# Designing a minibinder against a TIGR04073 exosortase-associated protein

The target is an exosortase-associated protein of the TIGR04073 family, from Pseudomonadota, and the sequence may cover just one domain.

Target sequence: MKTSITQVVFLILFCVLPQTTMAQRNMPQSYPVAASEKLVNGIANAVTGVIELPKTVILTSRRDGPAYGLTVGLVTGIMHTIGRTVFGVLDAATFFIPTQPTVRPPYIWQDFDKETTYG

The binder is a 69-residue minibinder that contacts it with two helices.

Starting design: GAIAWFVARLVDKLRRLMHRLIDRLRDLYKRILGGDDPEVHEMIDDNFDEAEERFDGFLDFVERRYANN

This is the structural model for those sequences.
Amino acid sequence: MKTSITQVVFLILFCVLPQTTMAQRNMPQSYPVAASEKLVNGIANAVTGVIELPKTVILTSRRDGPAYGLTVGLVTGIMHTIGRTVFGVLDAATFFIPTQPTVRPPYIWQDFDKETTYG
Amino acid sequence: GAIAWFVARLVDKLRRLMHRLIDRLRDLYKRILGGDDPEVHEMIDDNFDEAEERFDGFLDFVERRYANN
């Protein structure tokens, strides 16, 4: 019983507030925080873009077989390497202009089990 | 603006380089894996045709993303 009302409220707030307020938190946030987050994210994606190649080959091989992974997965992995790196460099170069992340997940380590998407 | 021009130049160069790379990979895979089997050659061609379409679609997205001000 001392999984108390406080813990239940905290869990509800943790599950609900981030999901409903994340779309809202892009509005009136501190400019230095937004610029700093974009710069850090851009640099991280520029240096980690090459990791997309093995990630994508492995994912597509597991999903659709090794023949597909070594053909479509290889080319798609190069595609994602280019995407994360180019969007990363552009985000770092334009960090003073707040924008939403284009690459999903925003950091490659946030979800290795799902193929990278854009927009 | 300047970003749109840079992205258009980059996309154009990447498109040409990737088509060349895909052609080279297609030939390499046919030589190593396909031997003289036309069914394997067709599978290799189908897979790389799909990969080419995905990459071209991605490059179109990138160019459109930065075409607006």
């Amino acid at each position: 019983m001392k999984t108390s009302i406080t813990q239940v409220v905290f869990l509800i707030l943790f599950c609900v507030l981030p999901q409903t307020t994340m779309a809202q938190r892009n509005m009136p946030q501190s400019y230095p925080v937004a610029a700093s987050e974009k710069l850090v994210n851009g640099i991280a994606n520029a240096v980690t873009g090459v990791i997309e190649l093995p990630k994508t080959v492995i994912l597509t091989s597991r999903r659709d077989g090794p023949a597909y992974g070594l053909t479509v997965g290889l080319v798609t992995g190069i595609m994602h390497t280019i995407g994360r790196t180019v969007f990363g460099v552009l985000d770092a170069a334009t960090f003073f202009i707040p924008t939403q992340p284009t690459v999903r997940p925003p950091y490659i380590w946030q979800d290795f089990d799902k193929e990278t998407t854009y927009g | 603006g300047a970003i749109a021009w840079f992205v258009a130049r980059l996309v154009d160069k990447l498109r040409r380089l990737m088509h060349r790379l895909i052609d080279r990979l297609r030939d390499l895979y046919k030589r190593i894996l396909g031997g003289d089997d036309p069914e394997v050659h067709e599978m290799i061609d189908d897979n790389f045709d799909e990969a080419e379409e995905r990459f071209d679609g991605f490059l179109d997205f990138v160019e459109r993303r930065y075409a607006n001000n």

The target's site is a largely hydrophobic helical stretch from A67 to T94, plus loop residues including T102, E115 and Y118. All structures and binding outcomes here come from a prediction model, and none is measured experimentally.

Each design modifies the best one so far, the incumbent, and is compared with it. Changed residues are always the binder's, and the residues they touch are the target's.

## 1. N47Q

N47, on helix 2, hydrogen-bonds to the target's T71 and rests against T71 and V72. Once N47Q is introduced, the predicted interaction weakens, so the starting design remains the incumbent.

Q47 keeps the hydrogen bond but loses the packing, although binder R65 picks up target F87. The extra methylene probably stops the amide from lying snugly while it bonds.

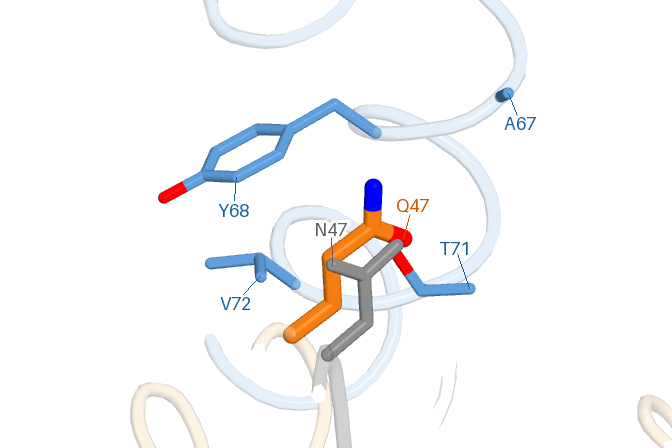
N47Q near target T71 and V72, with the old side chain gray, the new one orange and target residues blue. Only one of the repeated predictions is pictured each time, with dashes for its possible hydrogen bonds; the discussion ignores those that don't recur across predictions.

## 2. M18I

M18, on helix 1, has no steady contact with the target. The thing to know about M18I is that it strengthens the predicted interaction, and this design becomes the incumbent.

I18 only grazes V75, but binder F55 now packs against target I78. The benefit may be indirect, with a stiffer, branched side chain helping to seat the hydrophobic residues around it.

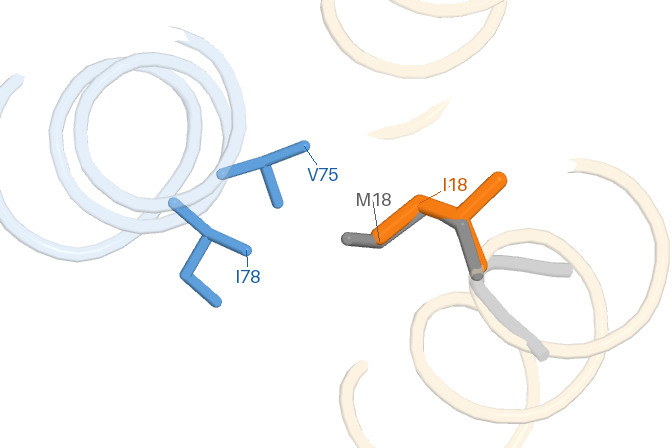
M18I beside target V75 and I78.

## 3. L10N+I18V+Y29M

All three are on helix 1. L10 packs against target V86, I18 grazes V75, and Y29 lies on L70 and T71 while hydrogen-bonding to the L70 backbone. Per the model, L10N+I18V+Y29M probably impairs recognition of the target severely, and it is dropped.

N10 and V18 have no steady contact, and M29 just brushes L70 and T71. Binder F55 gains V75, but helix 1 sheds hydrophobic contact and a hydrogen bond. That likely explains the loss, though no single change can be blamed.

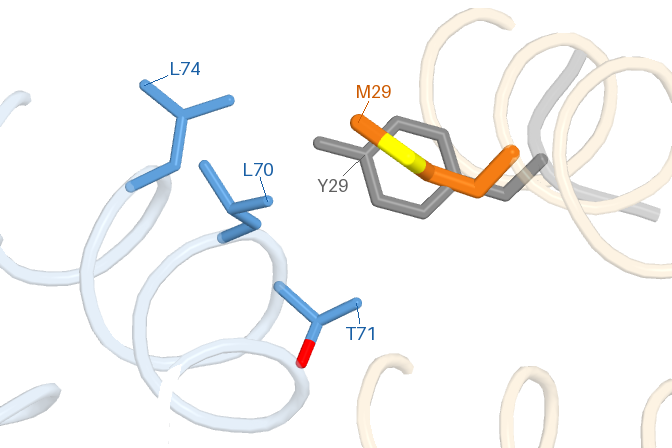
Y29M near target L70, T71 and L74.

## 4. L21Q+E50M+F55L

L21, on helix 1, lightly touches target I78. On helix 2, E50 packs against and hydrogen-bonds to Y68, while F55 covers I78, M79 and I82. The L21Q+E50M+F55L form is predicted to grip the target far less tightly, and the incumbent stays.

The model finds no reliable pose, so there are no new contacts to read. Added polarity at 21, a lost hydrogen-bonding group at 50 and a smaller side chain at 55 could each contribute.

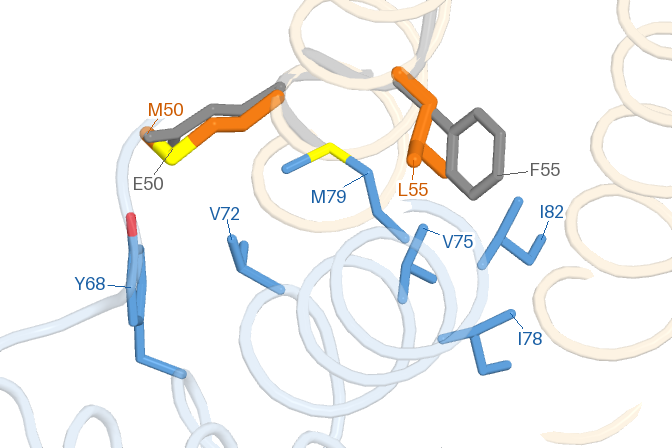
F55L and E50M laid onto the incumbent's pose, near target Y68, I78, M79 and I82.

## 5. R65G

R65, near the end of helix 2, packs against and hydrogen-bonds to T102 in a target loop. For the R65G variant, the interface is predicted to bind much worse, so R65 stays.

G65 makes no steady contact. Removing the side chain releases T102, and glycine's flexibility may also fray this end of the helix.

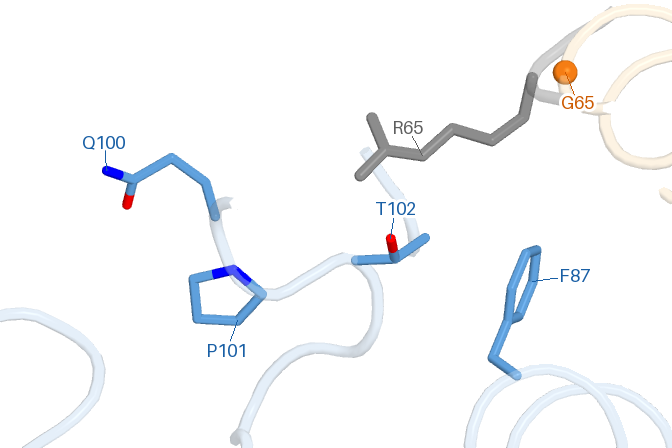
R65G near target F87, P101 and T102.

## 6. A51I

A51, on helix 2, sits against target V72 and V75. Once A51I is introduced, the modelled interaction weakens sharply, and the change is discarded.

No dependable pose emerges. Isoleucine suits valine neighbors chemically, so size is the likely problem: the helices appear to approach too closely here for much more than a methyl group.

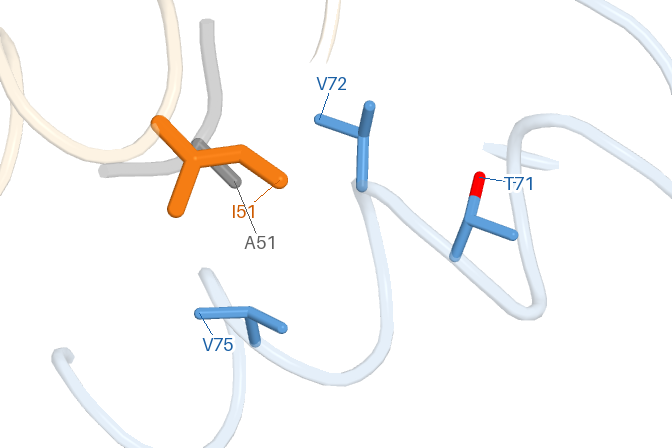
A51I facing target T71, V72 and V75.

## 7. Y29I

Y29 covers target L70 and T71 and hydrogen-bonds to the L70 backbone. The thing to know about Y29I is that it weakens the predicted interaction, so the tyrosine is kept.

I29 makes only glancing contact with those residues and has no hydroxyl to offer. Hydrophobicity alone seems insufficient without tyrosine's reach and polar tip.

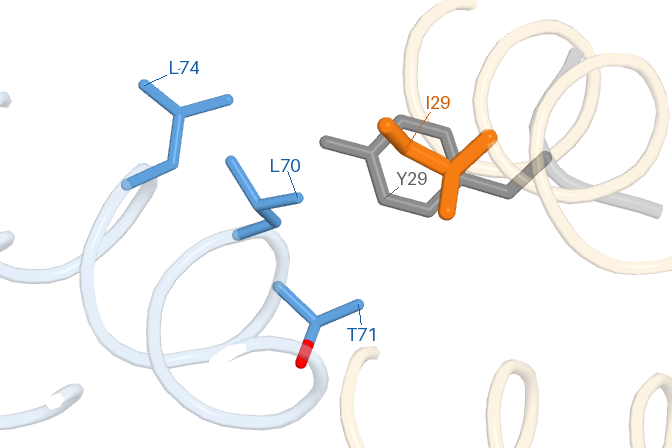
Y29I beside target L70, T71 and L74.

## 8. F48Y

F48, on helix 2, packs against target T71 and V75. Per the model, F48Y probably impairs recognition badly, and it is not carried forward.

Y48 touches the same residues, so the contacts don't explain the drop. One possibility is that the added hydroxyl is buried without a partner, paying to shed water and getting nothing back.

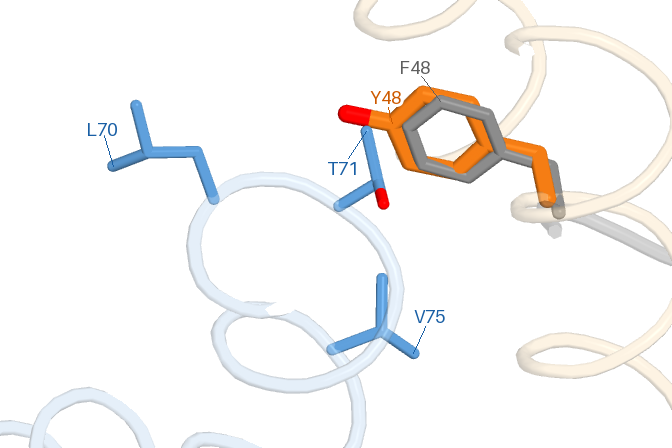
F48Y near target L70, T71 and V75.

## 9. M43I+F61L+R65A

On helix 2, M43 brushes target A67, F61 nestles among F87, T102, Y118 and G119, and R65 bonds to and packs against T102. The M43I+F61L+R65A form is expected to grip far less tightly, leaving the incumbent in place.

The model cannot place this binder with confidence. Shrinking both 61 and 65 plausibly loosens the hold on the target's loops, in line with R65G, but the three effects can't be separated.

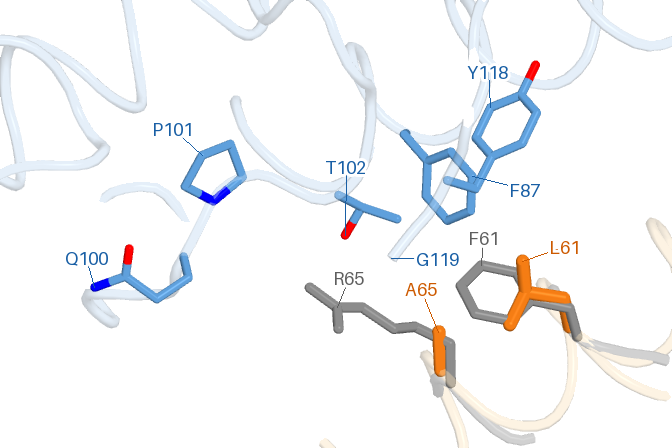
F61L and R65A laid onto the incumbent's pose, near target F87, T102, Y118 and G119.

## 10. I3S

I3, at the start of helix 1, just reaches target T94. For the I3S variant, the interface is computed to bind far worse, so I3 is retained.

There is no trustworthy pose, and so faint a contact hardly accounts for that. Isoleucine may help hold the binder's own helices together, a job serine would do poorly.

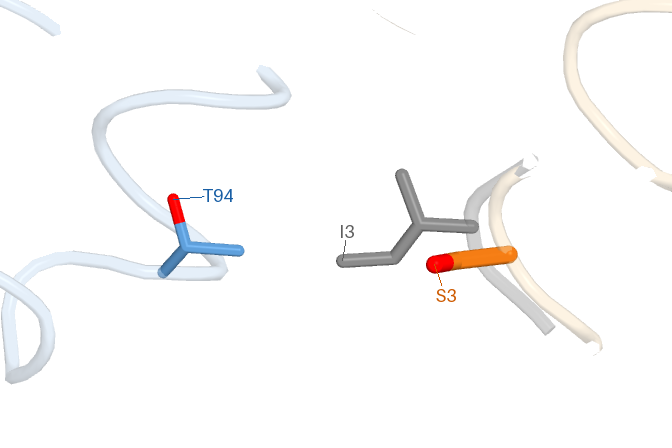
I3S laid onto the incumbent's pose, next to target T94.

## 11. E42A+R54K+R65H

All three are on helix 2. E42 has no steady target contact. R54 hydrogen-bonds to Y68, packs against M79 and forms a salt bridge with E115, while R65 packs against and bonds to T102. Once E42A+R54K+R65H is introduced, the predicted interaction strengthens, and this becomes the incumbent, still carrying M18I.

A42 stays clear of the target. K54 gives up the Y68 bond but keeps M79 and the salt bridge. H65 preserves the T102 contacts and adds packing against F87. A ring that can both pack and hydrogen-bond plausibly suits this spot, but the credit belongs to the set.

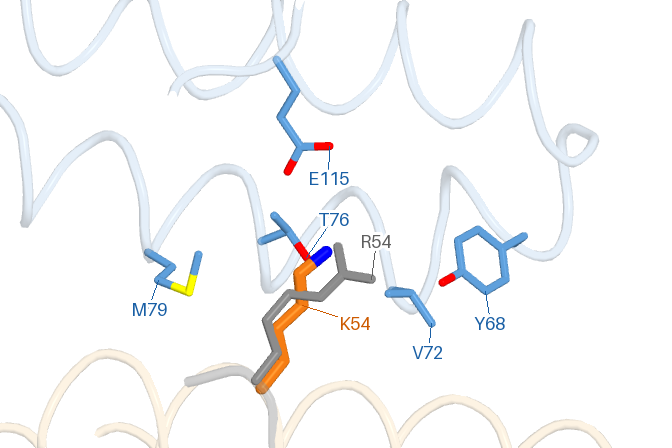
R54K near target Y68, M79 and E115.

## 12. I18L+E50M+F55L

I18 now grazes target I78, E50 bonds to and packs against Y68, and F55 spans I78, M79 and I82. The thing to know about I18L+E50M+F55L is that it greatly weakens the predicted interaction, so it is set aside.

L18 reaches I82, but M50 lies on Y68 without the hydrogen bond and L55 holds only M79. Binder A51 also loses target V72. E50M+F55L appears in design 4 too, which casts suspicion on the pair without singling out either change.

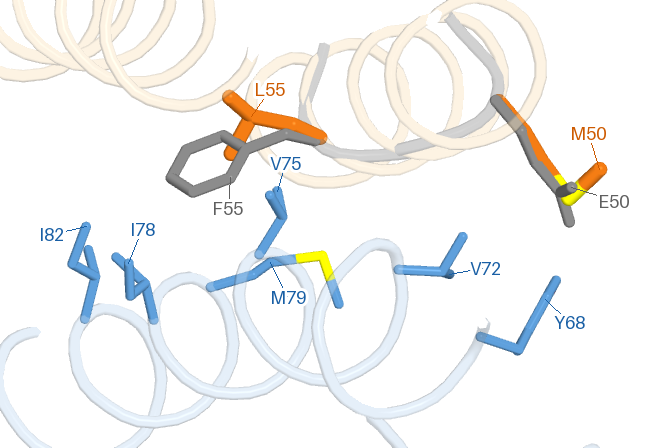
F55L and E50M near target Y68, I78, M79 and I82.

## 13. A51E+F55Y+F61M

Along helix 2, A51 meets target V72 and V75, F55 meets I78, M79 and I82, and F61 meets F87, T102 and Y118. Per the model, A51E+F55Y+F61M probably impairs recognition drastically, and the incumbent holds.

No convincing pose is found. Glutamate brings bulk and charge to a spot that A51I suggests is cramped, though the hydroxyl at 55 and the missing ring at 61 may matter too.

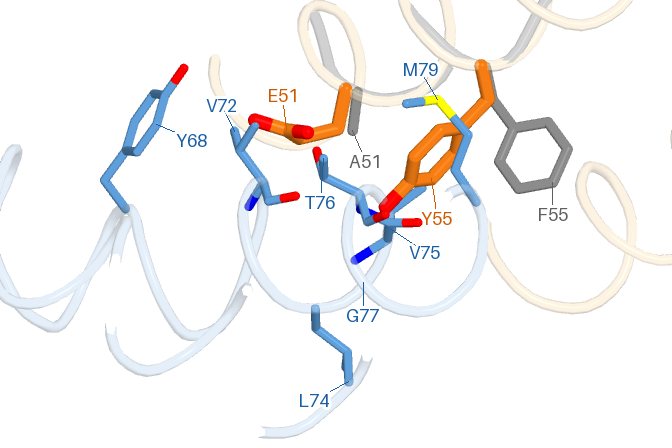
F55Y and A51E laid onto the incumbent's pose, near target V72, V75 and M79.

## 14. Y29G

Y29 still lies against target L70 and T71, bonded to the L70 backbone. The Y29G form is predicted to grip less tightly and is not kept.

G29 has no steady target contact. As with isoleucine, the loss is clear without being severe, suggesting that tyrosine reinforces an edge of the interface that the rest can partly do without.

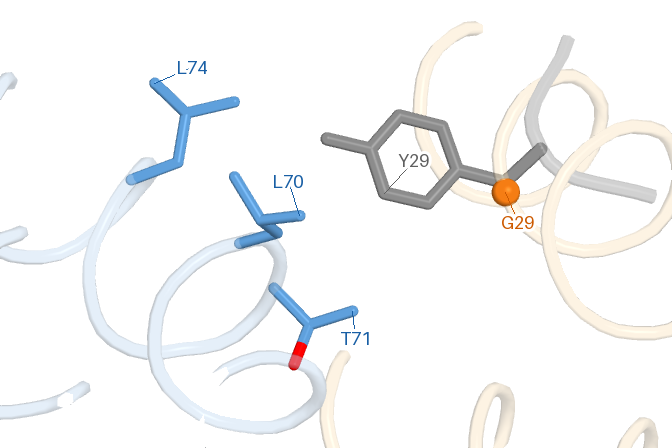
Y29G near target L70, T71 and L74.

## 15. N47L+F55D+F58Y

On helix 2, N47 bonds to target T71 and packs against T71 and V72. F55 covers I78, M79 and I82, and F58 touches M79, G83 and Y118. For the N47L+F55D+F58Y variant, the modelled interface binds much worse, so the incumbent is unchanged.

L47 keeps only packing against T71. D55 bonds to T76 and touches T76 and M79, abandoning both isoleucines. Y58 bonds to E115 and rests on M79, H80 and Y118. Helix 1 gains some packing, but binder F61 loses T102, and H65 loses F87 and its T102 bond. The binder seems to shift, and the new hydrogen bonds apparently don't repay the disrupted packing and a charge in a hydrophobic patch.

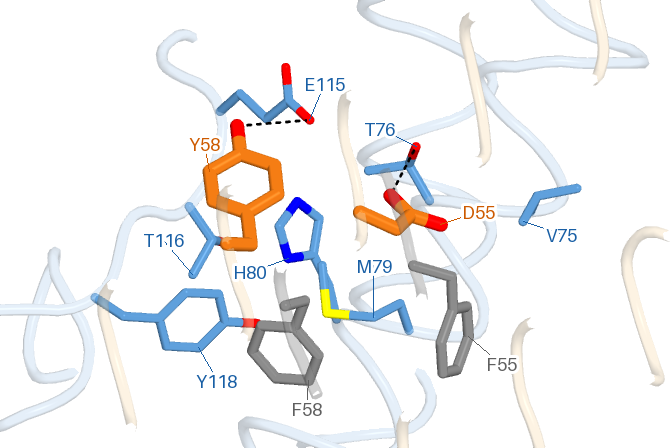
F58Y and F55D near target T76, M79, H80, E115 and Y118.

## 16. Y66D

Y66, at the end of helix 2, packs against target F87 and L90. Once Y66D is introduced, the predicted interaction weakens greatly, and the change is dropped.

D66 loses F87 and only skims L90. A short, charged side chain is probably a poor cover for this nonpolar surface.

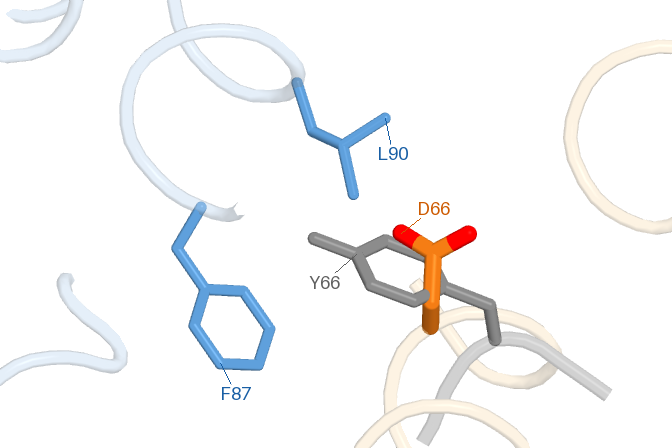
Y66D beside target F87 and L90.

## The best design and what this target wants

The best overall is design 11, which differs from the start by M18I+E42A+R54K+R65H. It is predicted to bind far better than the starting design, with a confidently modelled interface.

Final design: GAIAWFVARLVDKLRRLIHRLIDRLRDLYKRILGGDDPEVHAMIDDNFDEAEEKFDGFLDFVERHYANN

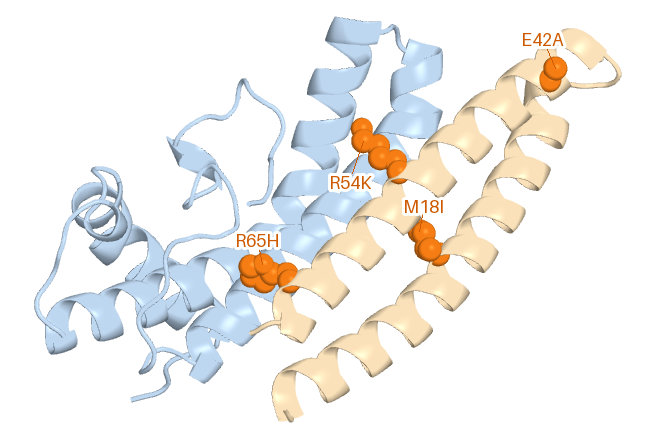
The final complex, with the target pale blue, the binder pale orange and side chains that differ from the start as orange spheres.

The predictions favor a continuous hydrophobic face along the target's helical stretch. Binder helix 1 supplies L10, L14, I22 and L25 against target V86, I82, V75 and L74, with isoleucine preferred over methionine at 18. Helix 2 supplies the aromatics F48, F55, F58, F61 and Y66, along with V62, and needs something as small as alanine at 51. The case for F55, F58 and F61 rests on contacts and combined changes only, and L14, I22, L25 and V62 are never varied.

Around that face, the predictions favor polar groups that also pack: binder Y29 at the target's L70 backbone, N47 at T71, E50 at Y68, K54 at E115 and H65 at T102. They argue against bulk at 51, a hydroxyl at 48, a longer amide at 47, glycine at 29 or 65, and charge against the hydrophobic surface. Even a residue with little target contact, such as binder I3, can be costly to replace in the model.